A binder for this site faced a mixed chemical problem: an exposed strand offered backbone hydrogen bonds, the helices beside it offered greasy side chains, and charged residues bordered both. Covering the hydrophobic surface meant also finding partners for any polar groups buried along the way.

The target was a KAP NTPase domain-containing protein from Cyanophyceae, possibly a single domain of it: MIESQSQKKILVIVDDIDKIDLAQVRDIFQSHIKAIMLPSFRIIMTIPIAALREVALKATLQTETNDQIVQMPVYKLFKQGDINSPNAIPDPQIIATLTEIITKRIDPALIDPDTLEKICLYSGGVLRELIRITNDCCRVCLRSVRRYPDDNTLKIDQAVLEQSITELSLDFAESIGTADEEIIKTVYKKSKPKDLKDQNFLDLLHGLYILEYRNGDLWYNVHPIVVELMKKRGTI

The starting design was a 69-residue minibinder: MITLEFTGEDIRGLDSEDERRAYARQLARDYGVSPRYREELVDFLAAVILAFRGLPFQIRITFIEEPDN

Here is the predicted structure of the unmutated complex.
């Protein structure tokens, strides 16, 4: 009996690390990353963006990964100077790109075009948020399908989106304290925090309450859902 | 492609290195990983189990066999 002469290799993907709170992520990477990376496997791990903004942690990650850190692109719906302007118009090429990403996953007949554009705007141009909002809309729509299984007209429409945004807004609201509101207000007005190393700011960046953009420099804005929440509260 | 999912709660009671490695060996057997890679897998899983112990999130580890040249 002759065994295969080729050697199979294992690729290991460790996912969902970016959903763990930043203090625990810091502990994992500072205390355990060397042992995790020791095996001969090829390993892909998600890394939260906030971890890359802490100097010592970034240096550790660069060392232990041999500087193989890839950052996902962010789609700039608005120019840096325009993002908080009341009459700013989103870049139509970026809207088209985000729309195409969604329609490659979901039959366009299942989503109203106006609702699809609103999903893109609520994402802030962050691909992870685009997918999260879309998936939640699908989940809400599926509840209607299960309730009315003979209705073949059900689709992701404005009512589905409004319910999804309401539920997501409640999730954001649960975690915003007074100190967080002041940072959010500052970022909304100035596109950056008072102190880039402030732990509360890094936590908001990690939780995607604040979104990071790149245009030669790093700049920030408040998540569109959080903007609506803060306007309801009168903070913005 | 083989996907293993667990939470920090699933592994929280594994307080000693021996317990973590025993659990990792059970996973490797259940997973059907080739014996030639089993000890490396046990080392990896034990390190992951220690690092992620007690966390409230589901951790997903996916093993993909790479194609030969």
């Amino acid at each position: 009996m002759i065994e295969s002469q080729s050697q199979k290799k294992i690729l290991v993907i460790v996912d969902d690390i970016d959903k763990i709170d930043l203090a625990q992520v810091r502990d994992i990477f500072q205390s355990h990353i060397k042992a995790i990376m020791l095996p001969s496997f090829r390993i892909i791990m998600t890394i939260p963006i906030a971890a890359l903004r802490e100097v010592a942690l970034k240096a550790t990650l660069q060392t232990e990964t041999n500087d193989q850190i890839v950052q996902m692109p962010v789609y700039k719906l608005f120019k840096q100077g325009d993002i908080n302007s009341p009459n700013a118009i989103p870049d139509p090429q970026i809207i088209a790109t985000l729309t195409e990403i969604i329609t490659k996953r979901i039959d366009p007949a299942l989503i109203d075009p106006d609702t699809l554009e609103k999903i893109c705007l609520y994402s802030g141009g962050v691909l992870r948020e685009l997918i999260r909002i879309t998936n939640d809309c699908c989940r809400v729509c599926l509840r209607s399908v299960r309730r009315y299984p003979d209705d073949n007209t059900l689709k992701i429409d404005q009512a589905v989106l409004e319910q999804s945004i309401t539920e997501l807004s409640l999730d954001f609201a649960e975690s915003i304290g007074t100190a967080d509101e002041e940072i959010i207000k500052t970022v909304y007005k100035k596109s950056k925090p008072k102190d880039l190393k402030d732990q509360n700011f890094l936590d908001l960046l990690h939780g995607l309450y604040i979104l990071e953009y790149r245009n030669g420099d790093l700049w920030y804005n408040v998540h569109p859902i959080v903007v609506e929440l803060m306007k309801k509260r009168g903070t913005i | 492609m083989i996907t293993l999912e667990f939470t920090g709660e699933d592994i929280r009671g594994l307080d000693s290195e021996d317990e973590r490695r025993a659990y990792a060996r059970q996973l490797a057997r259940d997973y059907g990983v080739s014996p030639r890679y089993r000890e490396e897998l046990v080392d990896f899983l034990a390190a992951v189990i220690l690092a992620f112990r007690g966390l409230p999130f589901q951790i997903r580890i996916t093993f993909i066999e790479e194609p030969d040249n």

All structures and changes in binding described here came from computer prediction, not from laboratory measurement. At the outset, the binder's second strand paired with the target strand running from Lys9 to Asp15. Its second helix and the following loop lay across target Phe41, Ile36, His32, Ile28 and Ile20. Each variant was built on the running best, and every mutated position belonged to the binder.

The first variant combined Leu50 to Ile, Ala51 to Glu, Phe52 to Ala and Phe57 to Leu. Of the two designs, the better predicted binder was the starting one. Helix residues 50 and 51 had rested against target His32, Phe52 against target Ile17, Ile20 and Ile28, and loop residue Phe57 against target Lys19 and Ile20. The variant could not be placed reliably. Removing both rings while adding a charge plausibly spoiled this largely hydrophobic patch.

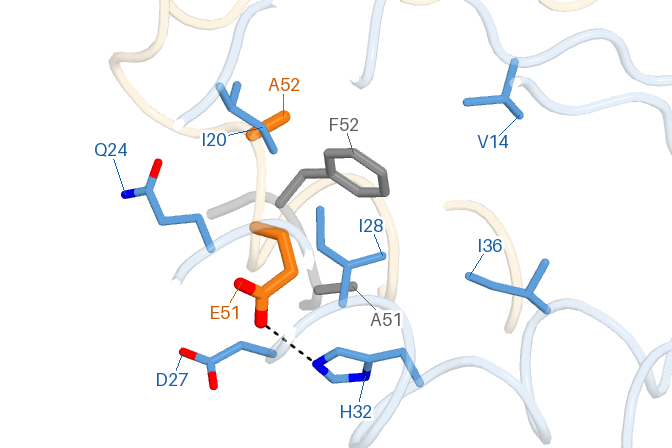
Ala51 to Glu and Phe52 to Ala near target Ile20, Ile28 and His32, with old side chains gray, new ones orange and target residues blue. Only one of the repeated predictions is pictured each time, with dashes for its possible hydrogen bonds; the text follows the consensus of the predictions, so the two can differ.

For Glu40 to Ile, Leu50 to Ile and Ala51 to Leu, the takeaway was that predicted binding deteriorated. Again no trustworthy pose emerged. On the second helix, Glu40 had hydrogen-bonded to target Ser40, including its backbone, which an isoleucine side chain cannot do. The other mutations may also have disturbed the fit against target His32.

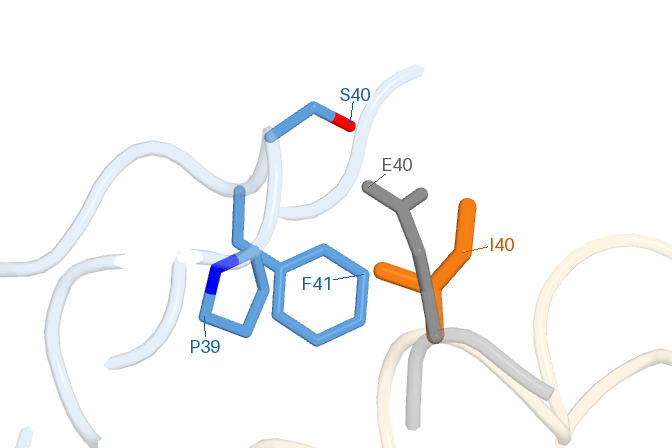
Glu40 to Ile near target Pro39, Ser40 and Phe41, with the variant laid onto the earlier design's pose.

Against the target, the Glu65 to Asp form was predicted to perform better than the running best. This second-strand residue only grazed target Lys8 and Lys9 before, and those plus Ile10 afterward, while binder Val48 gained contact with target Ile36. An acid suited the nearby lysines, but such faint contacts did not explain why the shorter one helped. Asp65 was carried forward.

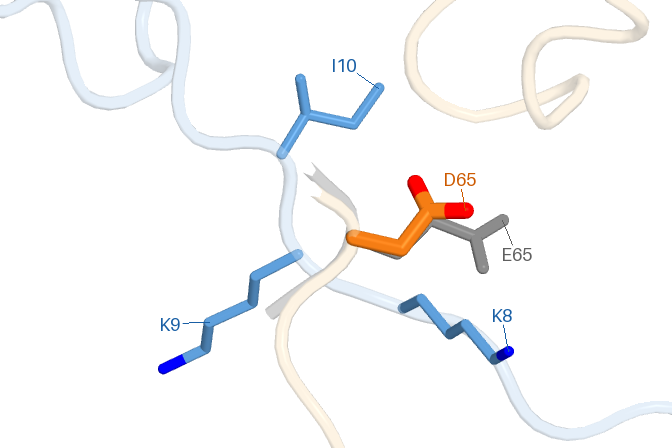
Glu65 to Asp beside target Lys8, Lys9 and Ile10.

With Tyr37 to Gln and Leu55 to Ile, the calculation indicated improved binding. On the helix, Tyr37 had leaned on target Ile10, whereas glutamine lay against target Gln7 and hydrogen-bonded to the backbone of Lys8. Its flexible amide seemed suited to this polar end of the site. Loop residue 55 exchanged target Gln24 for the greasier Ile20 while keeping Ile28. Both mutations were retained, with their separate contributions unknown.

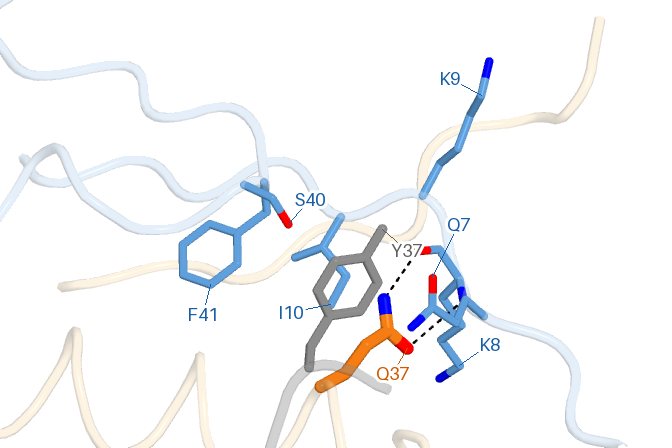
Tyr37 to Gln near target Gln7, Lys8 and Ile10.

The variant bearing Gln37 to Asn, Phe52 to Leu and Asp65 to Tyr was expected to associate less readily than the running best. Asparagine, one carbon shorter, lost the hydrogen bond to target Lys8. Leucine kept only target Ile28 of the isoleucines that Phe52 had covered. Tyr65 reached target Ile10 but gave up the salt bridge that Asp65 had by then formed with Lys8. Any of these losses could have mattered.

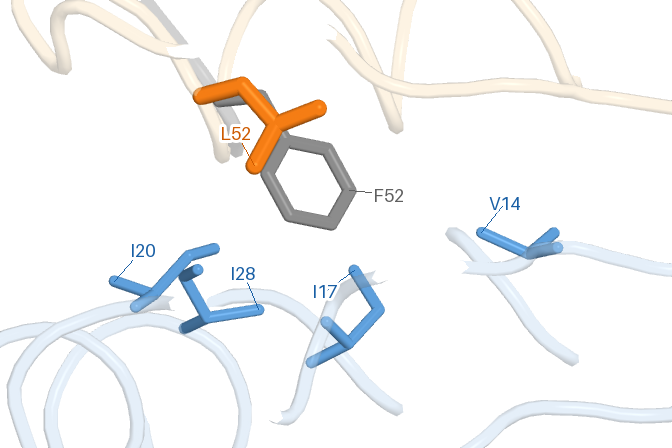
Phe52 to Leu among target Val14, Ile17, Ile20 and Ile28.

Together, Phe44 to His, Phe57 to Ile and Asp68 to Ser rendered the binder more potent in the prediction. Helix residue Phe44 had sat among target Val12, Ile36, Pro39, Phe41 and Ile43. Histidine stayed against Phe41, touched Leu38 and Ser40, and hydrogen-bonded to the backbone of Ile36, apparently satisfying a polar group that phenylalanine could not. Residue 57 moved from target Lys19 and Ile20 to Val14, Asp16 and Ile17, while residue 68 had no lasting contact in either form. The whole pose shifted, with binder Gly32 and Ser34 pairing with the backbone of target Ser6. All three mutations were kept.

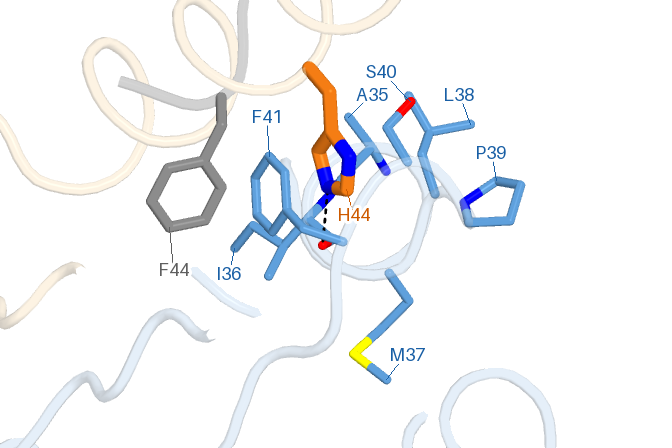
Phe44 to His near target Ile36, Leu38, Ser40 and Phe41.

Next came Gln37 to Tyr, His44 to Phe and Asp65 to Glu, and the running best was by far the better predicted binder. These reversions restored hydrophobic contacts, Tyr37 with target Ile10 and Phe44 with target Val12 and Ile43, and the pose moved again. However, the hydrogen bonds to the target backbone at Lys8 and Ile36 disappeared, as did the salt bridge to Lys8. The added packing apparently could not repay the polar losses.

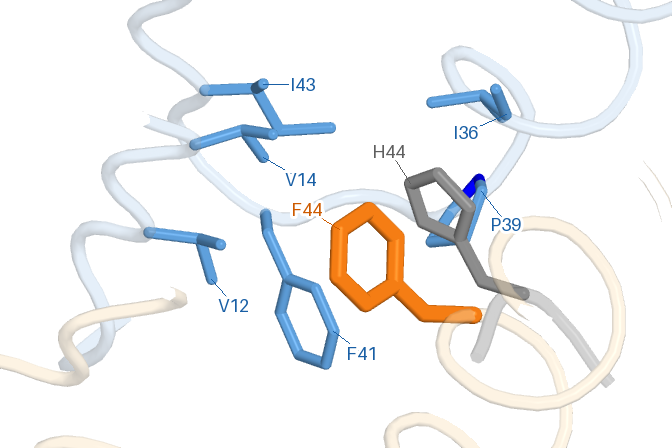
His44 to Phe near target Val12, Pro39, Phe41 and Ile43, with the old binder laid onto the new pose.

When Ile2 to Ser, Leu4 to Lys, Ile55 to Leu and Ile61 to Tyr were introduced, predicted binding improved. Positions 2 and 4, on the first strand, had no persistent target contact before or after. Residue 55 kept target Ile20 but lost Ile28, and strand residue 61 touched target Val12 in both forms. These contacts offered little explanation, although binder Glu40 engaged target Pro39 and Ser40 as the pairing with target Ser6 lapsed. This variant became the running best.

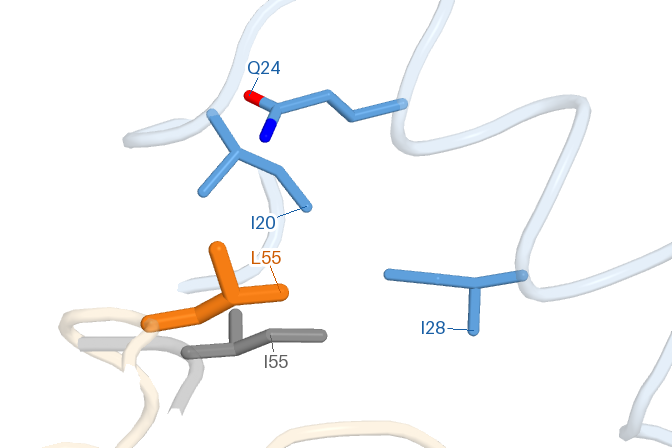
Ile55 to Leu near target Ile20, Gln24 and Ile28.

The form with Ser34 to Tyr, Gln37 to Lys, Ile57 to His and Glu66 to Trp was predicted to perform far worse than the running best. No dependable pose was found. Previously, Ser34 had touched target Gln5, Gln37 had bonded to the backbone of target Lys8, Ile57 had covered target Ile17 and Ile20, and loop residue Glu66 had formed a salt bridge with target Lys9. Adding positive charge near lysines and a polar ring against isoleucines were both plausible liabilities.

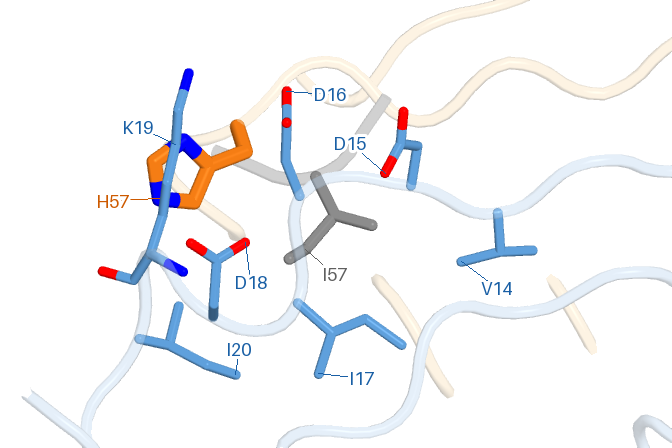
Ile57 to His near target Ile17 and Ile20, with the variant laid onto the earlier design's pose.

For Arg38 to His, Gln58 to Leu, Ile64 to Lys and Glu66 to Ser, computed binding was essentially unaltered. Helix residue 38 stayed clear of the target. Strand residues 58 and 64 kept their backbone hydrogen bonds to target Asp15 and Lys9, a reminder that strand pairing can survive very different side chains. Ser66 lost the backbone bond to target Gln7 and the salt bridge to Lys9, so these seemed dispensable in this combination. The running best stood.

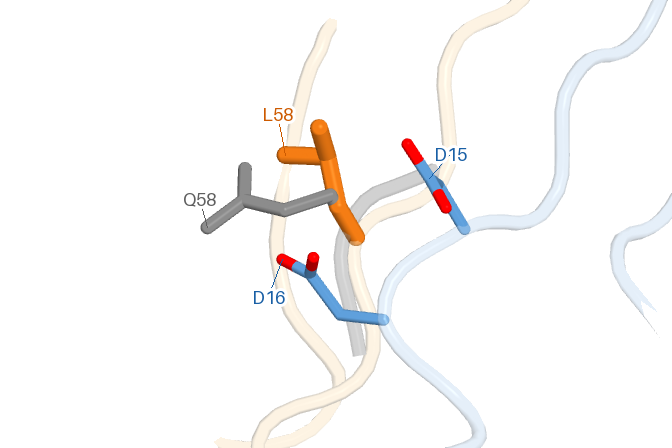
Gln58 to Leu beside target Asp15 and Asp16.

The Val48 to Leu variant was expected to associate about as readily as the running best. The longer helix side chain kept target Ile36 and reached Val14, while neighboring Ala47 lost target Ala35. There appeared to be room for either aliphatic residue, and valine stayed.

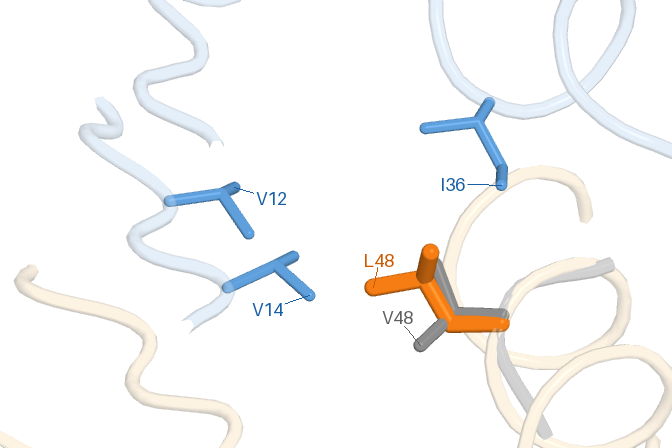
Val48 to Leu near target Val12, Val14 and Ile36.

Phe52 to Trp left the binder neither more nor less potent in the prediction. Phenylalanine had contacted target Val14, Ile28 and Ile36; tryptophan kept the first two and traded Ile36 for Ile17 and Phe29. This hydrophobic patch seemed to accept either ring, and phenylalanine remained.

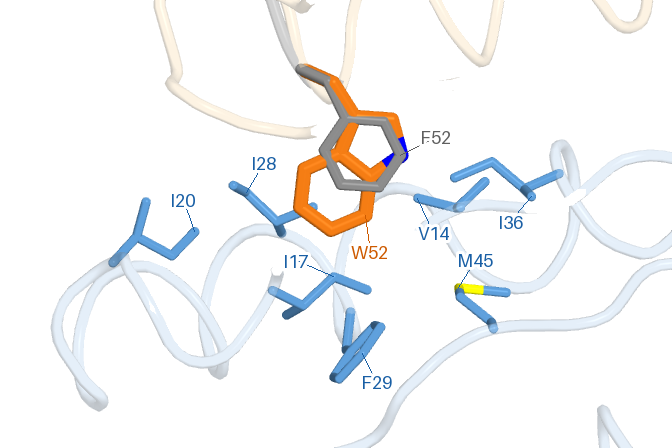
Phe52 to Trp among target Val14, Ile17, Ile28, Phe29 and Ile36.

Between the running best and a variant with Leu41 to Lys, Leu55 to Met and Phe63 to His, the prediction strongly favored the running best. Lys41 still lay against target Phe41 and added a hydrogen bond to the backbone of target Ser40, while Met55 added target Ile28. On the strand, however, His63 kept target Lys8 but lost Ile10. Binder Gln37 and Glu40 also lost their bonds to the target backbone, so the new contacts may have come at the expense of more useful ones.

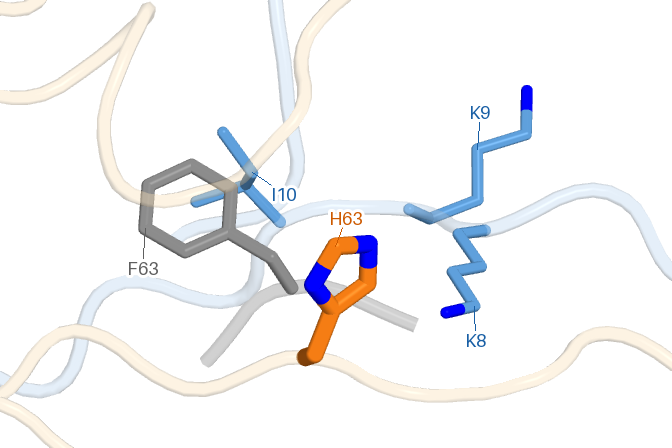
Phe63 to His beside target Lys8, Lys9 and Ile10.

With Arg36 to Glu, predicted binding held steady. Either residue in this loop merely brushed target Gln7, which probably explained why reversing the charge mattered so little. Binder Gly32 and Ser34 paired with target Ser6 again, and Val48 lost target Ile36. The mutation was not kept.

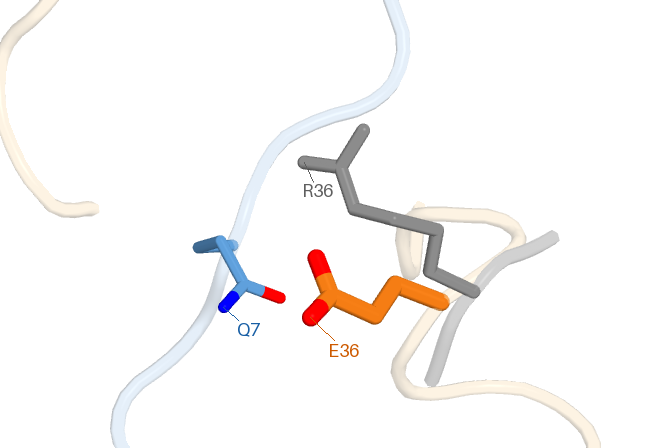
Arg36 to Glu near target Gln7.

The form carrying Leu55 to Met, Gln58 to Ala, Arg60 to His and Phe63 to Tyr was predicted to perform far worse than the running best. Ala58 and His60 preserved strand pairing with target Asp15 and Ile13, although alanine lost the packing against Asp15 and Asp16. Tyr63 still covered target Lys8 and Ile10, and Met55 added target Gln24 and Ile28. These modest changes did not readily explain so large a drop, though binder Glu40 again lost its bond to the backbone of target Ser40.

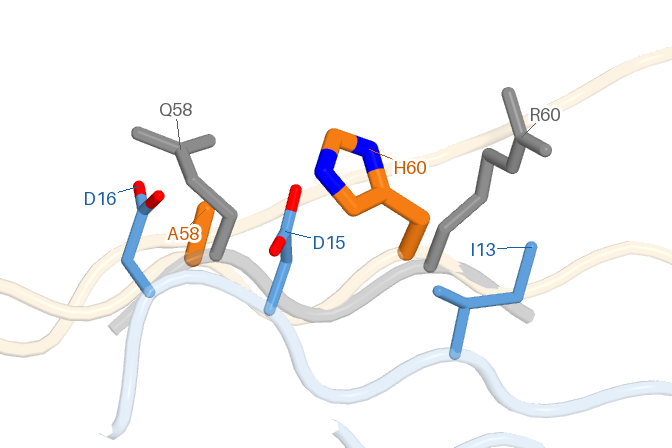
Gln58 to Ala and Arg60 to His along target Ile13, Asp15 and Asp16.

For Gln37 to Glu, Ala51 to Val, Ile59 to Val and Glu66 to Arg, the calculation indicated severely impaired binding. Glu37, lacking an amide donor, lost the bond to the backbone of target Lys8. Arg66 gave up the salt bridge to target Lys9 and sat near target Arg42, where repulsion was likely. Strand residue Val59 settled against target Val14, and Val51 added target Ile28 and Ile36, but binder residues 47, 48 and 50 lost contacts, suggesting that the extra bulk displaced the helix.

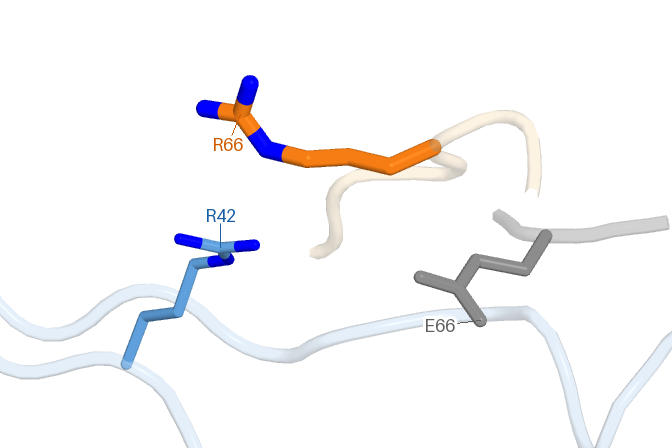
Glu66 to Arg near target Arg42, with the old binder laid onto the new pose.

A variant with Val48 to Asn, Leu55 to Trp, Arg60 to Gln and Phe63 to Asp was expected to associate far less readily than the running best. Asn48 only skimmed target Ile36, which valine had packed against. Asp63 formed a salt bridge with target Lys8 but abandoned Ile10. Gln60 kept its pairing with target Ile13, and Trp55 added target Gln24. Placing polar groups against hydrophobic surface was a likely cost.

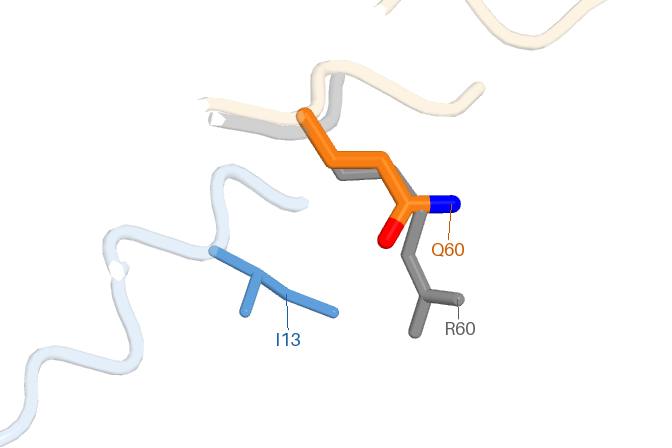
Arg60 to Gln beside target Ile13.

Ser34 to Asn with His44 to Phe rendered the binder less potent in the prediction. Asn34 lost the loop's contact with target Gln5. Phe44 gained target Val12 and Ile43 but forfeited the hydrogen bond to Ile36, and binder Gln37 and Glu40 lost their bonds to the target backbone too. This echoed the earlier reversion, although position 44 was never changed alone.

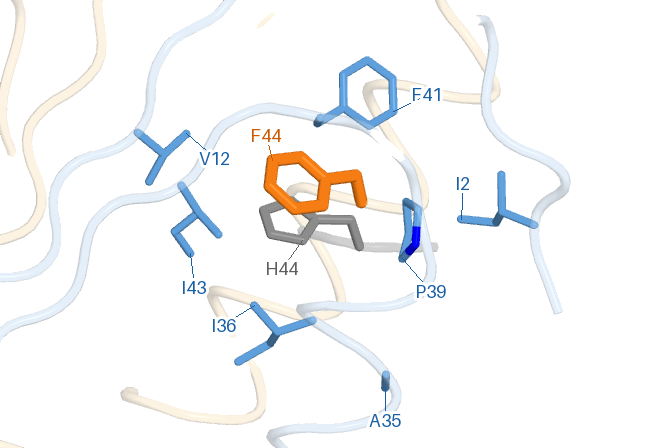
His44 to Phe near target Val12, Ile36, Pro39, Phe41 and Ile43.

The best design overall was therefore the one that had introduced Ser2, Lys4, Leu55 and Tyr61, and it also carried Gln37, His44, Ile57, Asp65 and Ser68. It was predicted to bind far better than the start, with a confidently modelled interface.

Its sequence was: MSTKEFTGEDIRGLDSEDERRAYARQLARDYGVSPRQREELVDHLAAVILAFRGLPIQIRYTFIDEPSN

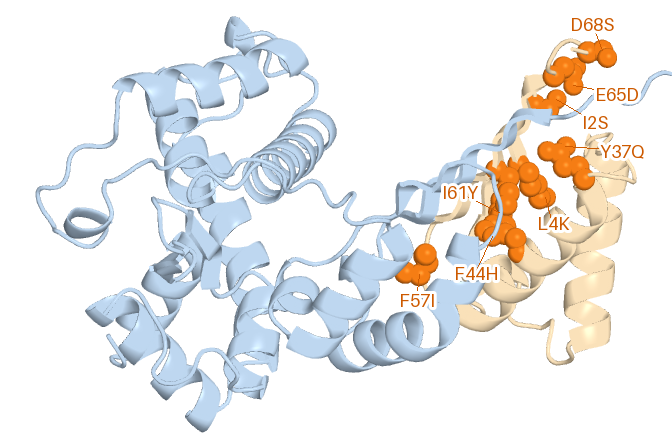
The whole final complex, with the target pale blue, the binder pale orange and side chains that differ from the start as orange spheres.

The predictions favored a binder strand, residues 58 to 66, paired with the target backbone from Asp15 to Gln7, two residues out of its starting register. Beside it they favored helix side chains able to hydrogen-bond to exposed target backbone: Gln37 to Lys8, Glu40 to Ser40 and His44 to Ile36. Asp65 supplied a short acid for target Lys8.

Hydrophobic surface was best met with binder Val or Leu at 48 against target Ile36, Phe or Trp at 52 against target Ile28, aliphatic residues at 55 and 57 around target Ile20, and Phe63 over target Ile10. Extra bulk at 48 or 52 brought no predicted gain. The predictions disfavored replacing Gln37, returning to Phe44, enlarging Ala51, shrinking Phe52, putting polar residues at 48, 57 or 63, and placing arginine at 66 near the target's basic residues. Each of those warnings came from combined mutations, so none was established for a single residue.